Researcher: The target is exodeoxyribonuclease III, a DNA repair enzyme, and the site is a patch of strands, loops and helix.

The target sequence, possibly just one domain, is: MKFVSFNINGLRARPHQLAAIVEKHQPDVIGLQETKVHDDMFPLEEVARLGYNVFYHGQKGHYGVALLTKETPIAVRRGFPDDGEEAQRRIIMAEIPVALRQRHSD

The starting nanobody is: QVQLVESGGGLVQAGDSLRLSCAASGRTSGINPMGWFRQAPGKERERVASILWYTGITDYADSVKGRFTISRDNAKRTLYLQMNTLKPEDTAVYYCAALDYTGRFYWGQGTQVTVSS

The two are predicted to dock like this:
């Protein structure tokens, strides 16, 4: 699997950089930091058209994370369990099943 | 939140076709992946087919490839499963599922498909 971590520093200002990463590297998972967009304004359709499952946890102007996965996760978690509404949006986690095509059981 | 209602299940004979529908309502704007799962008696629930709503990219379990087709009607916010060449081993309760941007799964109530030999 190929993983990319990318501090995009303003998702809506830099969609071309995300698209270029996808075109050049075809990652299985992309982690975005500093999306700086509230969930209500996240450009879901535009990002999803890159061919990924898209999960996000963002706020206006600061912080914000997103996770793009080719495989559909079996679980996704956003933030920490004790986070309140004012907590900084800095973490997202996904559990993804791994299919090993060349797995050999004896 | 999101409500999913399946329909179209029933009793059919081996070799027959059947079409399942799943109507989605509520806050559907944050939903991208949707799919069909099934659970036979004494077995674990398994993924049958999935679709990414915005691109139409599909994925199928090996056991149904070439026989089942997942599709969507964007205007009706409805997911379909066309099941052709049905076999007795396809007998199960079929569930519609959706996954939103927060990672929350939504499930329908299920619709029974029974395939007699």
């Amino acid at each position: 699997m190929k993983f990319v971590s990318f501090n995009i520093n303003g998702l809506r200002a830099r969609p071309h950089q995300l698209a270029a990463i996808v075109e050049k590297h075809q990652p299985d998972v992309i982690g975005l930091q500093e999306t700086k967009v509230h969930d209500d304004m996240f450009p879901l359709e535009e990002v999803a058209r890159l061919g990924y499952n898209v999960f996000y946890h963002g706020q206006k102007g600061h912080y914000g994370v997103a996770l793009l996965t080719k495989e559909t996760p079996i679980a996704v978690r956003r933030g920490f369990p004790d986070d309140g509404e004012e907590a900084q949006r800095r973490i997202i986690m996904a559990e993804i099943p791994v299919a090993l095509r060349q797995r050999h059981s004896d | 939140q999101v409500q999913l209602v399946e329909s179209g299940g029933g009793l059919v004979q081996a070799g027959d076709s059947l079409r399942l529908s799943c109507a989605a309502s509520g806050r559907t704007s944050g939903i991208n992946p949707m799919g069909w799962f099934r659970q036979a008696p004494g077995k674990e629930r398994e993924r049958v087919a999935s679709i990414l709503w915005y691109t139409g990219i599909t994925d199928y379990a090996d056991s149904v490839k070439g026989r089942f087709t997942i599709s969507r009607d964007n205007a009706k916010r409805t997911l379909y499963l066309q099941m052709n060449t049905l076999k007795p081993e396809d007998t199960a309760v079929y569930y519609c599922a959706a996954l939103d941007y927060t990672g929350r799964f939504y499930w329908g109530q299920g619709t029974q498909v029974t395939v007699s030999s």

Numbering runs sequentially along each chain, not by an antibody scheme. How do the two meet?

Modeller: All structures and outcomes here are computed, and none is measured. In the binder's CDR1, N32 hydrogen-bonds to the backbone of target Y52. In CDR2, Y54 lies against target L44, E45 and A48 and makes a backbone hydrogen bond to target R49. In CDR3, L99 rests on target F55, Y101 on target D39 and Y56, and F105 on target I74.

Researcher: Binder L52 rests against target Y52. Does L to T at position 52 weaken or strengthen the association?

Modeller: It weakens it in the prediction. Threonine only grazes target N53, although binder P33 and S50 pick up contacts. It is probably too short to replace leucine's packing.

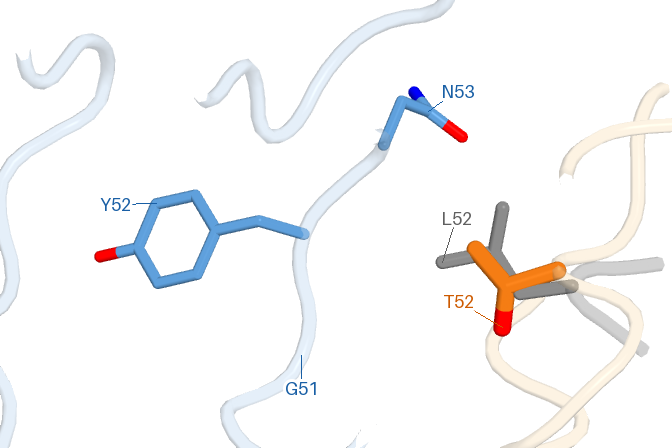
L to T at position 52 beside target G51, Y52 and N53, with the old side chain gray, the new one orange and target residues blue. Here and below, any dashes link polar atoms that lie close in one sampled model; the description keeps to bonds found in a majority of the models.

Researcher: Binder G103 grazes target F55 and V76. With L to M at position 52 and G to L at position 103, is less affinity retained?

Modeller: Yes, less is predicted, so the start remains the current lead. Methionine contacts target Y52 and N53, and leucine meets target F55. These added contacts don't explain the loss.

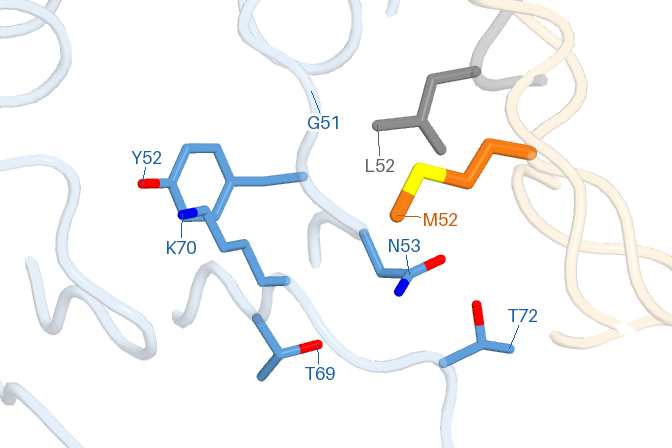
L to M at position 52, near target G51, Y52, N53 and K70.

Researcher: Binder T102 leans on target R78. Is a variant with T to Q at position 102 and G to I at position 103 worth synthesizing for tighter binding?

Modeller: No, it is expected to bind far worse, and no reliable pose emerges. Branched isoleucine may not fit where glycine does, but either mutation could be responsible.

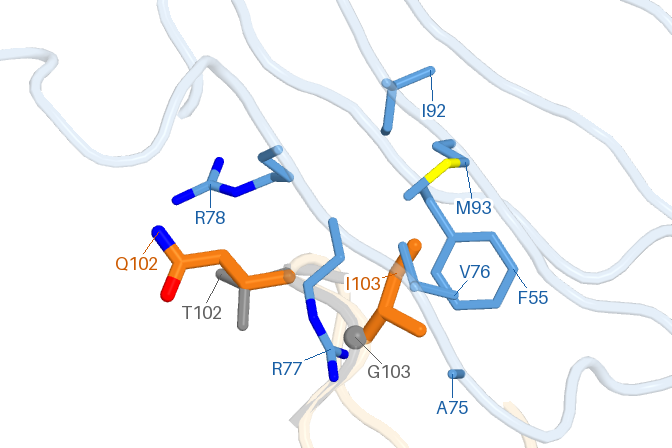
T to Q at position 102 and G to I at position 103, laid onto the earlier design's pose near target F55, V76 and R78.

Researcher: Binder Y54 covers the target helix, while I57 brushes target G51. Is Y to R at position 54 with I to Y at position 57 deleterious?

Modeller: Yes, severely so in the prediction, which cannot place the binder with confidence. Plausibly, arginine sacrifices aromatic packing and brings positive charge near target R49, though its effect isn't isolated.

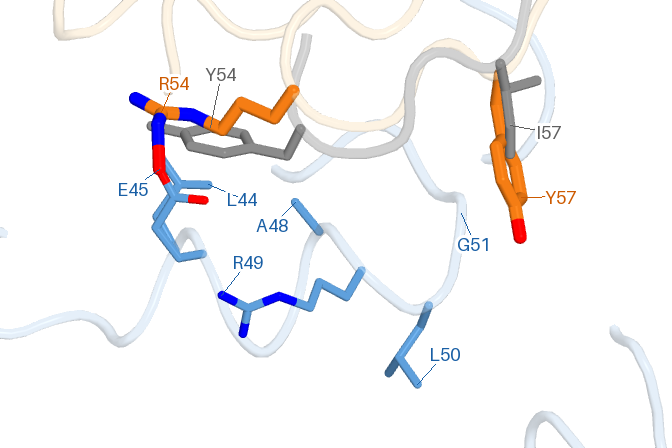
Y to R at position 54 and I to Y at position 57, near target L44, E45, A48, R49 and G51.

Researcher: Binder N32 bonds to the backbone of target Y52. Is binding gained or reduced with N to T at position 32?

Modeller: Predicted binding is gained, making this the current lead. Threonine sits against target V54. Binder P33 and L52 gain packing on target N53 and G51 respectively, and binder S50 hydrogen-bonds to target T72. The compact side chain may let neighbouring residues settle closer.

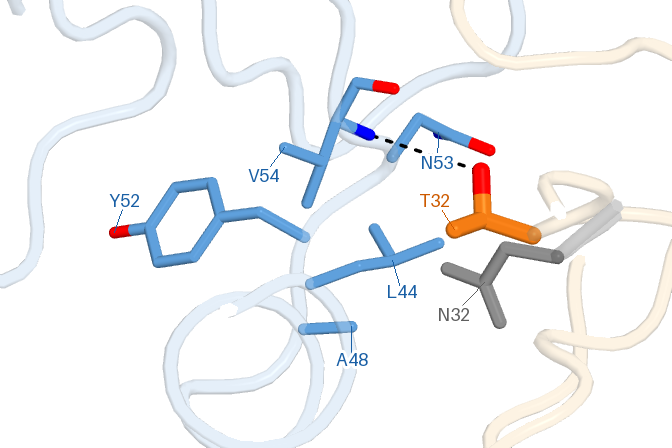
N to T at position 32, near target Y52, N53 and V54.

Researcher: Binder I57 only skims target G51. Does I to Q at position 57 weaken or strengthen the association?

Modeller: Neither, as modelled, so isoleucine stays. Glutamine skims the same residue, suggesting a peripheral position.

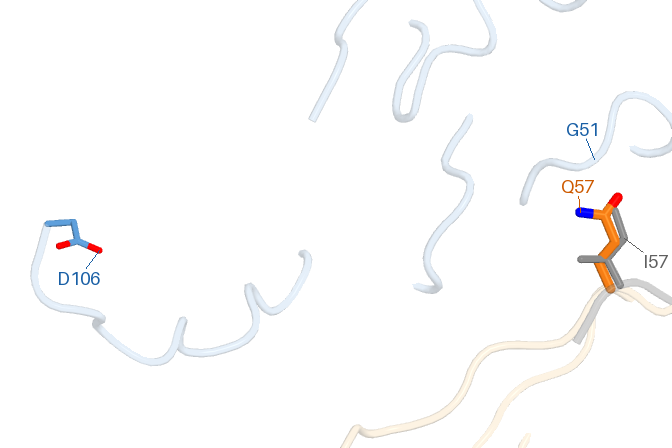
I to Q at position 57, with target G51 and D106.

Researcher: Binder L52 now covers target G51, Y52 and N53, and binder T102 meets target R78. Does L to M at position 52 with T to Q at position 102 retain less affinity?

Modeller: No, computed affinity is about the same, and neither is kept. Both preserve their contacts, methionine adds target K70, and binder T32 shifts from target V54 to F55. Methionine seems a reasonable hydrophobic substitute.

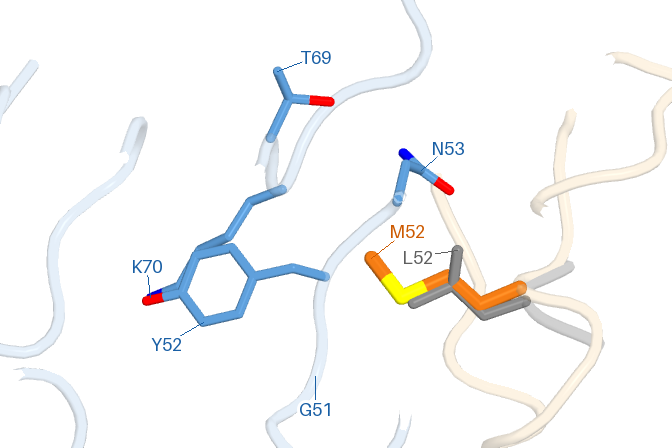
L to M at position 52, beside target G51, Y52, N53 and K70.

Researcher: Binder G103 hardly reaches target F55 and V76. Is G to L at position 103 alone worth synthesizing?

Modeller: No, it is predicted to bind worse. Leucine packs against target F55, V76 and I92, but binder S50 loses its bond to target T72. The bulk may shift the binder, or the loop may need glycine's flexibility.

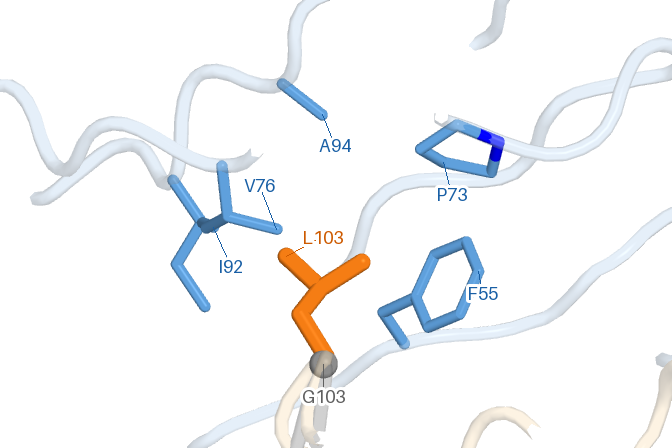
G to L at position 103, near target F55, V76 and I92.

Researcher: Binder P33 rests on target N53 and T72, and binder T55 on target R49. Is P to S at position 33 with T to V at position 55 deleterious?

Modeller: No, the pair is predicted to be advantageous and joins the current lead. Serine hydrogen-bonds to target N53, and valine still meets target R49. Binder T32 moves its packing from target V54 to N53 and F55, while binder S50 and F105 lose contacts. Serine's hydroxyl may help, but the credit can't be divided.

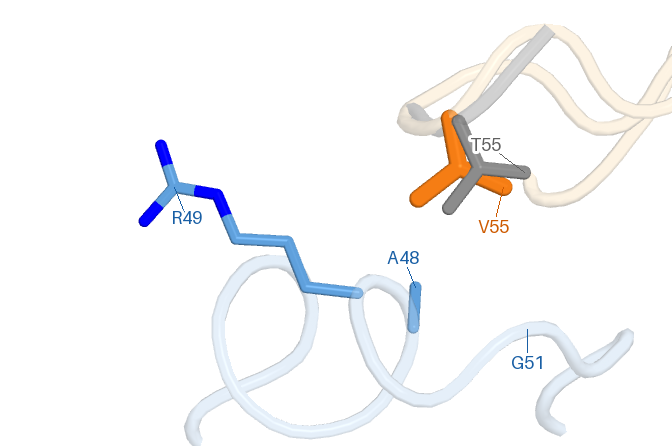
T to V at position 55, near target A48, R49 and G51.

Researcher: Binder V55 and T102 touch target R49 and R78 respectively. Is binding gained or reduced with V to W at position 55 and T to Q at position 102?

Modeller: Greatly reduced in the prediction, with no dependable pose. That glutamine is tolerated in an earlier pair, so suspicion falls on tryptophan's bulk.

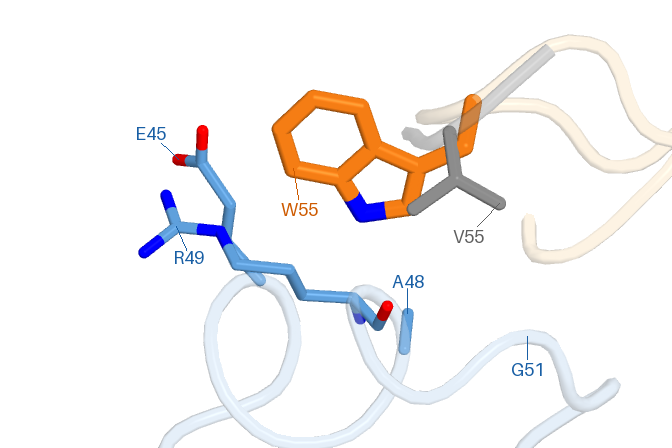
V to W at position 55, near target E45, A48, R49 and G51.

Researcher: Binder L52 covers target G51 to N53, while binder R104 has no stable contact. Do L to R at position 52 and R to V at position 104 weaken or strengthen the association?

Modeller: They weaken the modelled association. The new arginine bonds to the backbone of target G51 and lies along target Y52, N53 and K70, and binder R47 forms a salt bridge with target E71. Placing positive charge near that lysine may outweigh these gains.

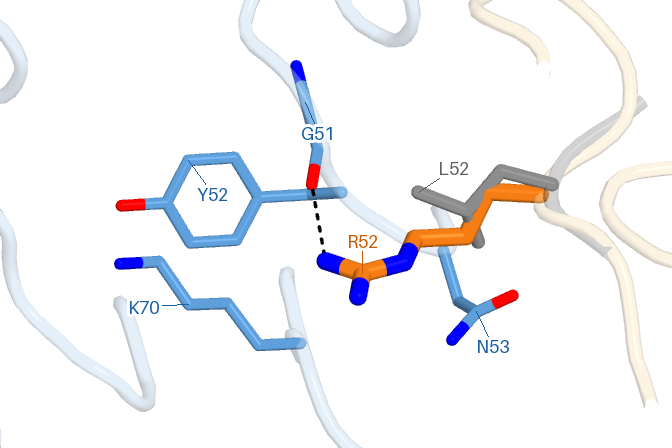
L to R at position 52, near target G51, Y52, N53 and K70.

Researcher: Take L to R at position 52 with T to G at position 102, removing the side chain that meets target R78. Is less affinity retained?

Modeller: Yes, less is predicted. Arginine makes the same contacts, glycine only brushes target V76 and R78, and binder S33 loses its bond to target N53. Arginine is common to both losses, though never isolated.

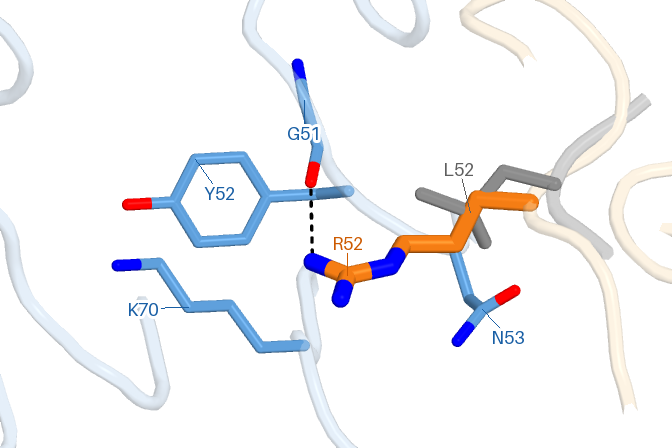
L to R at position 52, beside target G51, Y52, N53 and K70.

Researcher: Binder T32 touches target N53 and F55 and bonds to the backbone of target V54; binder S50 skims target T72. Is T to E at position 32 with S to Q at position 50 worth synthesizing?

Modeller: No, expected binding is far worse, and the placement is uncertain. Both side chains grow, and glutamate may bury a charge against the target strand.

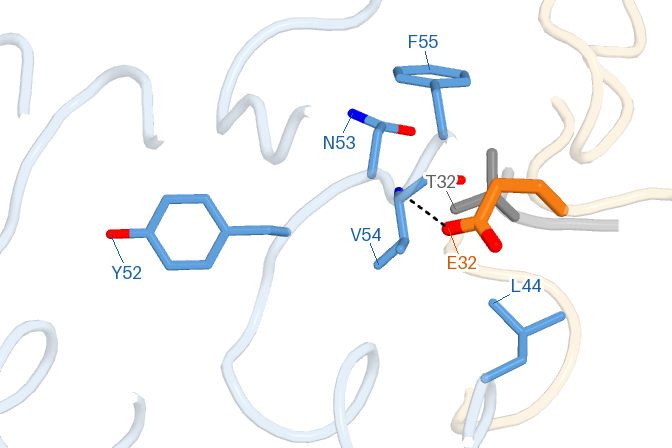
T to E at position 32, near target N53, V54 and F55.

Researcher: Binder I31 grazes target L44. Is I to T at position 31 deleterious?

Modeller: No, it is predicted to be neutral and isn't kept. Threonine grazes the same residue, and binder F105 regains target I74. This side chain probably contributes little.

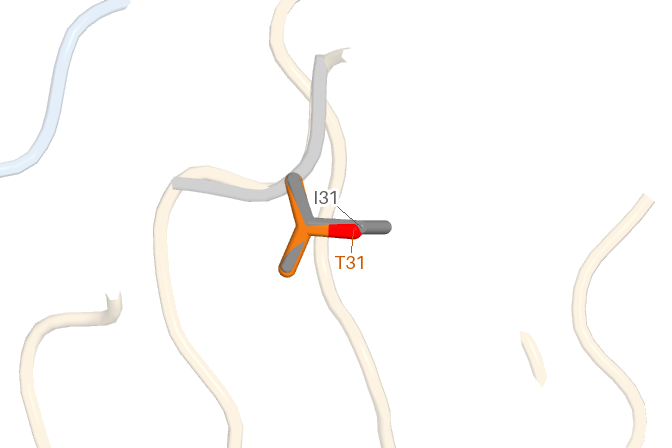
I to T at position 31, with no target residue close enough to be drawn.

Researcher: Binder S33 bonds to target N53, and binder D100 brushes target F55. Is binding gained or reduced with S to L at position 33 and D to W at position 100?

Modeller: Neither; computed binding is about unchanged, and the current lead stands. Leucine only skims target N53 and T72, and tryptophan skims target F55. Serine's bond seems dispensable, unless the two mutations offset each other.

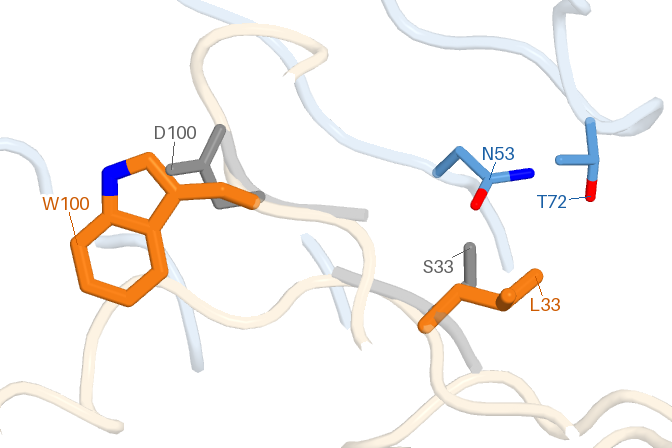
S to L at position 33 and D to W at position 100, with target N53 and T72.

Researcher: Binder V55 leans on target R49, and binder D100 still brushes target F55. Do V to A at position 55 and D to V at position 100 weaken or strengthen the association?

Modeller: They strengthen it in the prediction, and both enter the current lead. The contacts are unchanged and don't explain why. Less bulk by the helix or less charge near the target phenylalanine might help.

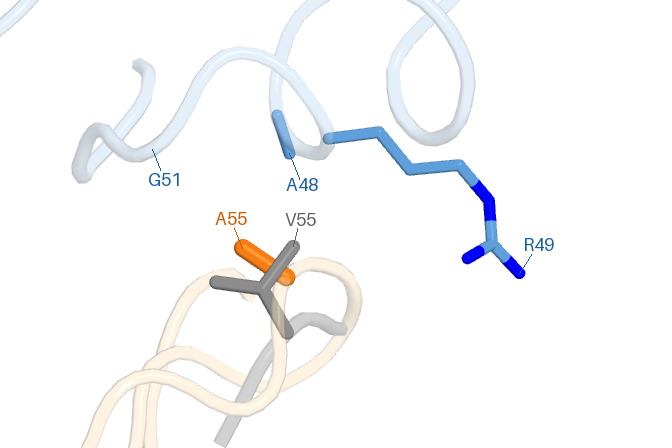
V to A at position 55, near target A48, R49 and G51.

Researcher: Binder A55 sits against target R49. Does A to W at position 55 retain less affinity?

Modeller: Yes, far less is predicted. Tryptophan contacts target R49 and G51, but binder Y54 loses its backbone hydrogen bond to target R49. The large ring probably pushes the loop out of place.

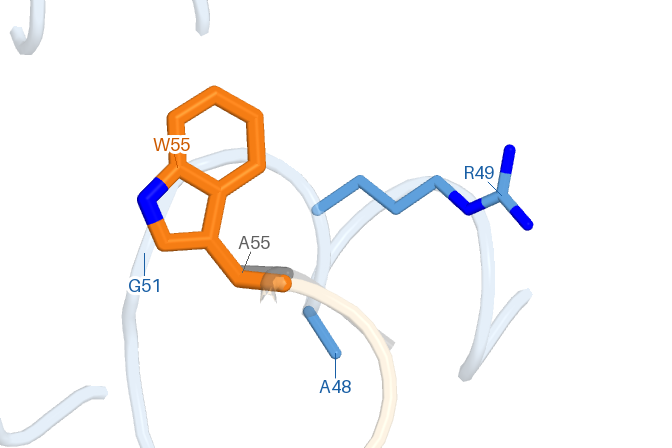
A to W at position 55, near target A48, R49 and G51.

Researcher: Binder S33 bonds to target N53, and binder G103 skims target F55 and V76. Is S to H at position 33 with G to T at position 103 deleterious?

Modeller: Yes, predicted binding falls sharply, leaving no trustworthy pose. Crowding at either position could be the cause.

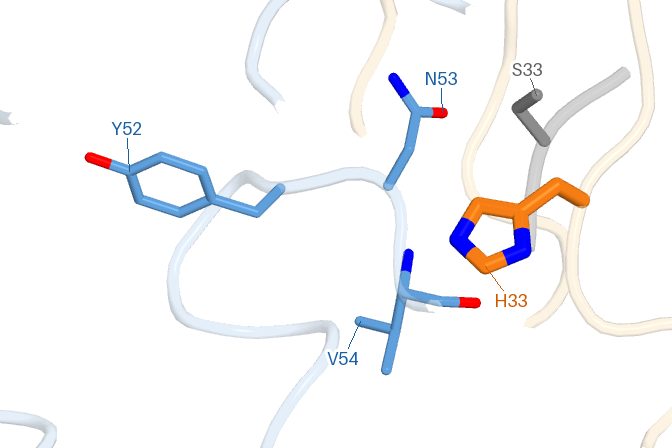
S to H at position 33, near target Y52, N53 and V54.

Researcher: Which design is best overall?

Modeller: The one with N to T at position 32, P to S at position 33, T to A at position 55 and D to V at position 100. It has a confidently modelled interface and is predicted to bind far better than the start.

Its sequence is: QVQLVESGGGLVQAGDSLRLSCAASGRTSGITSMGWFRQAPGKERERVASILWYAGITDYADSVKGRFTISRDNAKRTLYLQMNTLKPEDTAVYYCAALVYTGRFYWGQGTQVTVSS

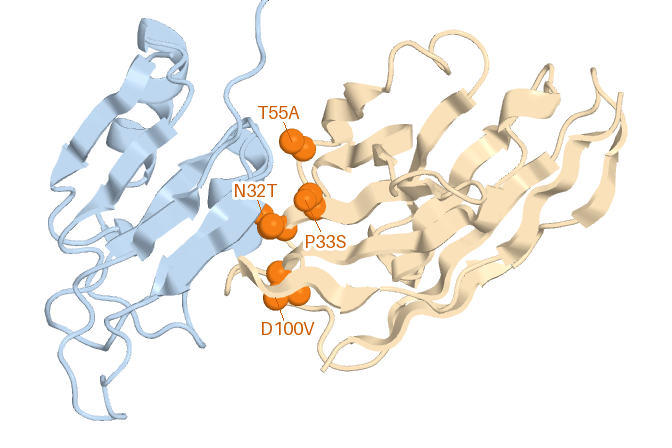
The whole final complex, with the target pale blue, the binder pale orange and side chains that differ from the start as orange spheres.

Researcher: What does this target want from a binder?

Modeller: The predictions favor threonine at binder position 32 against the target strand from N53 to F55, leucine or methionine at 52 over target G51 to N53, and a small residue at 55 beside target R49. Binder Y54 covers the helix, while binder L99, Y101 and T102 hold target F55, Y56 and R78. Serine at 33 and valine at 100 belong to improved pairs, without individual proof.

The predictions disfavor tryptophan at 55, threonine and probably arginine at 52, and replacing glycine at 103. Charged residues at 32 and 54 are suspect too, though seen only in pairs. Extra contacts often accompany weaker predicted binding here, so a compact fit appears to matter more than added bulk.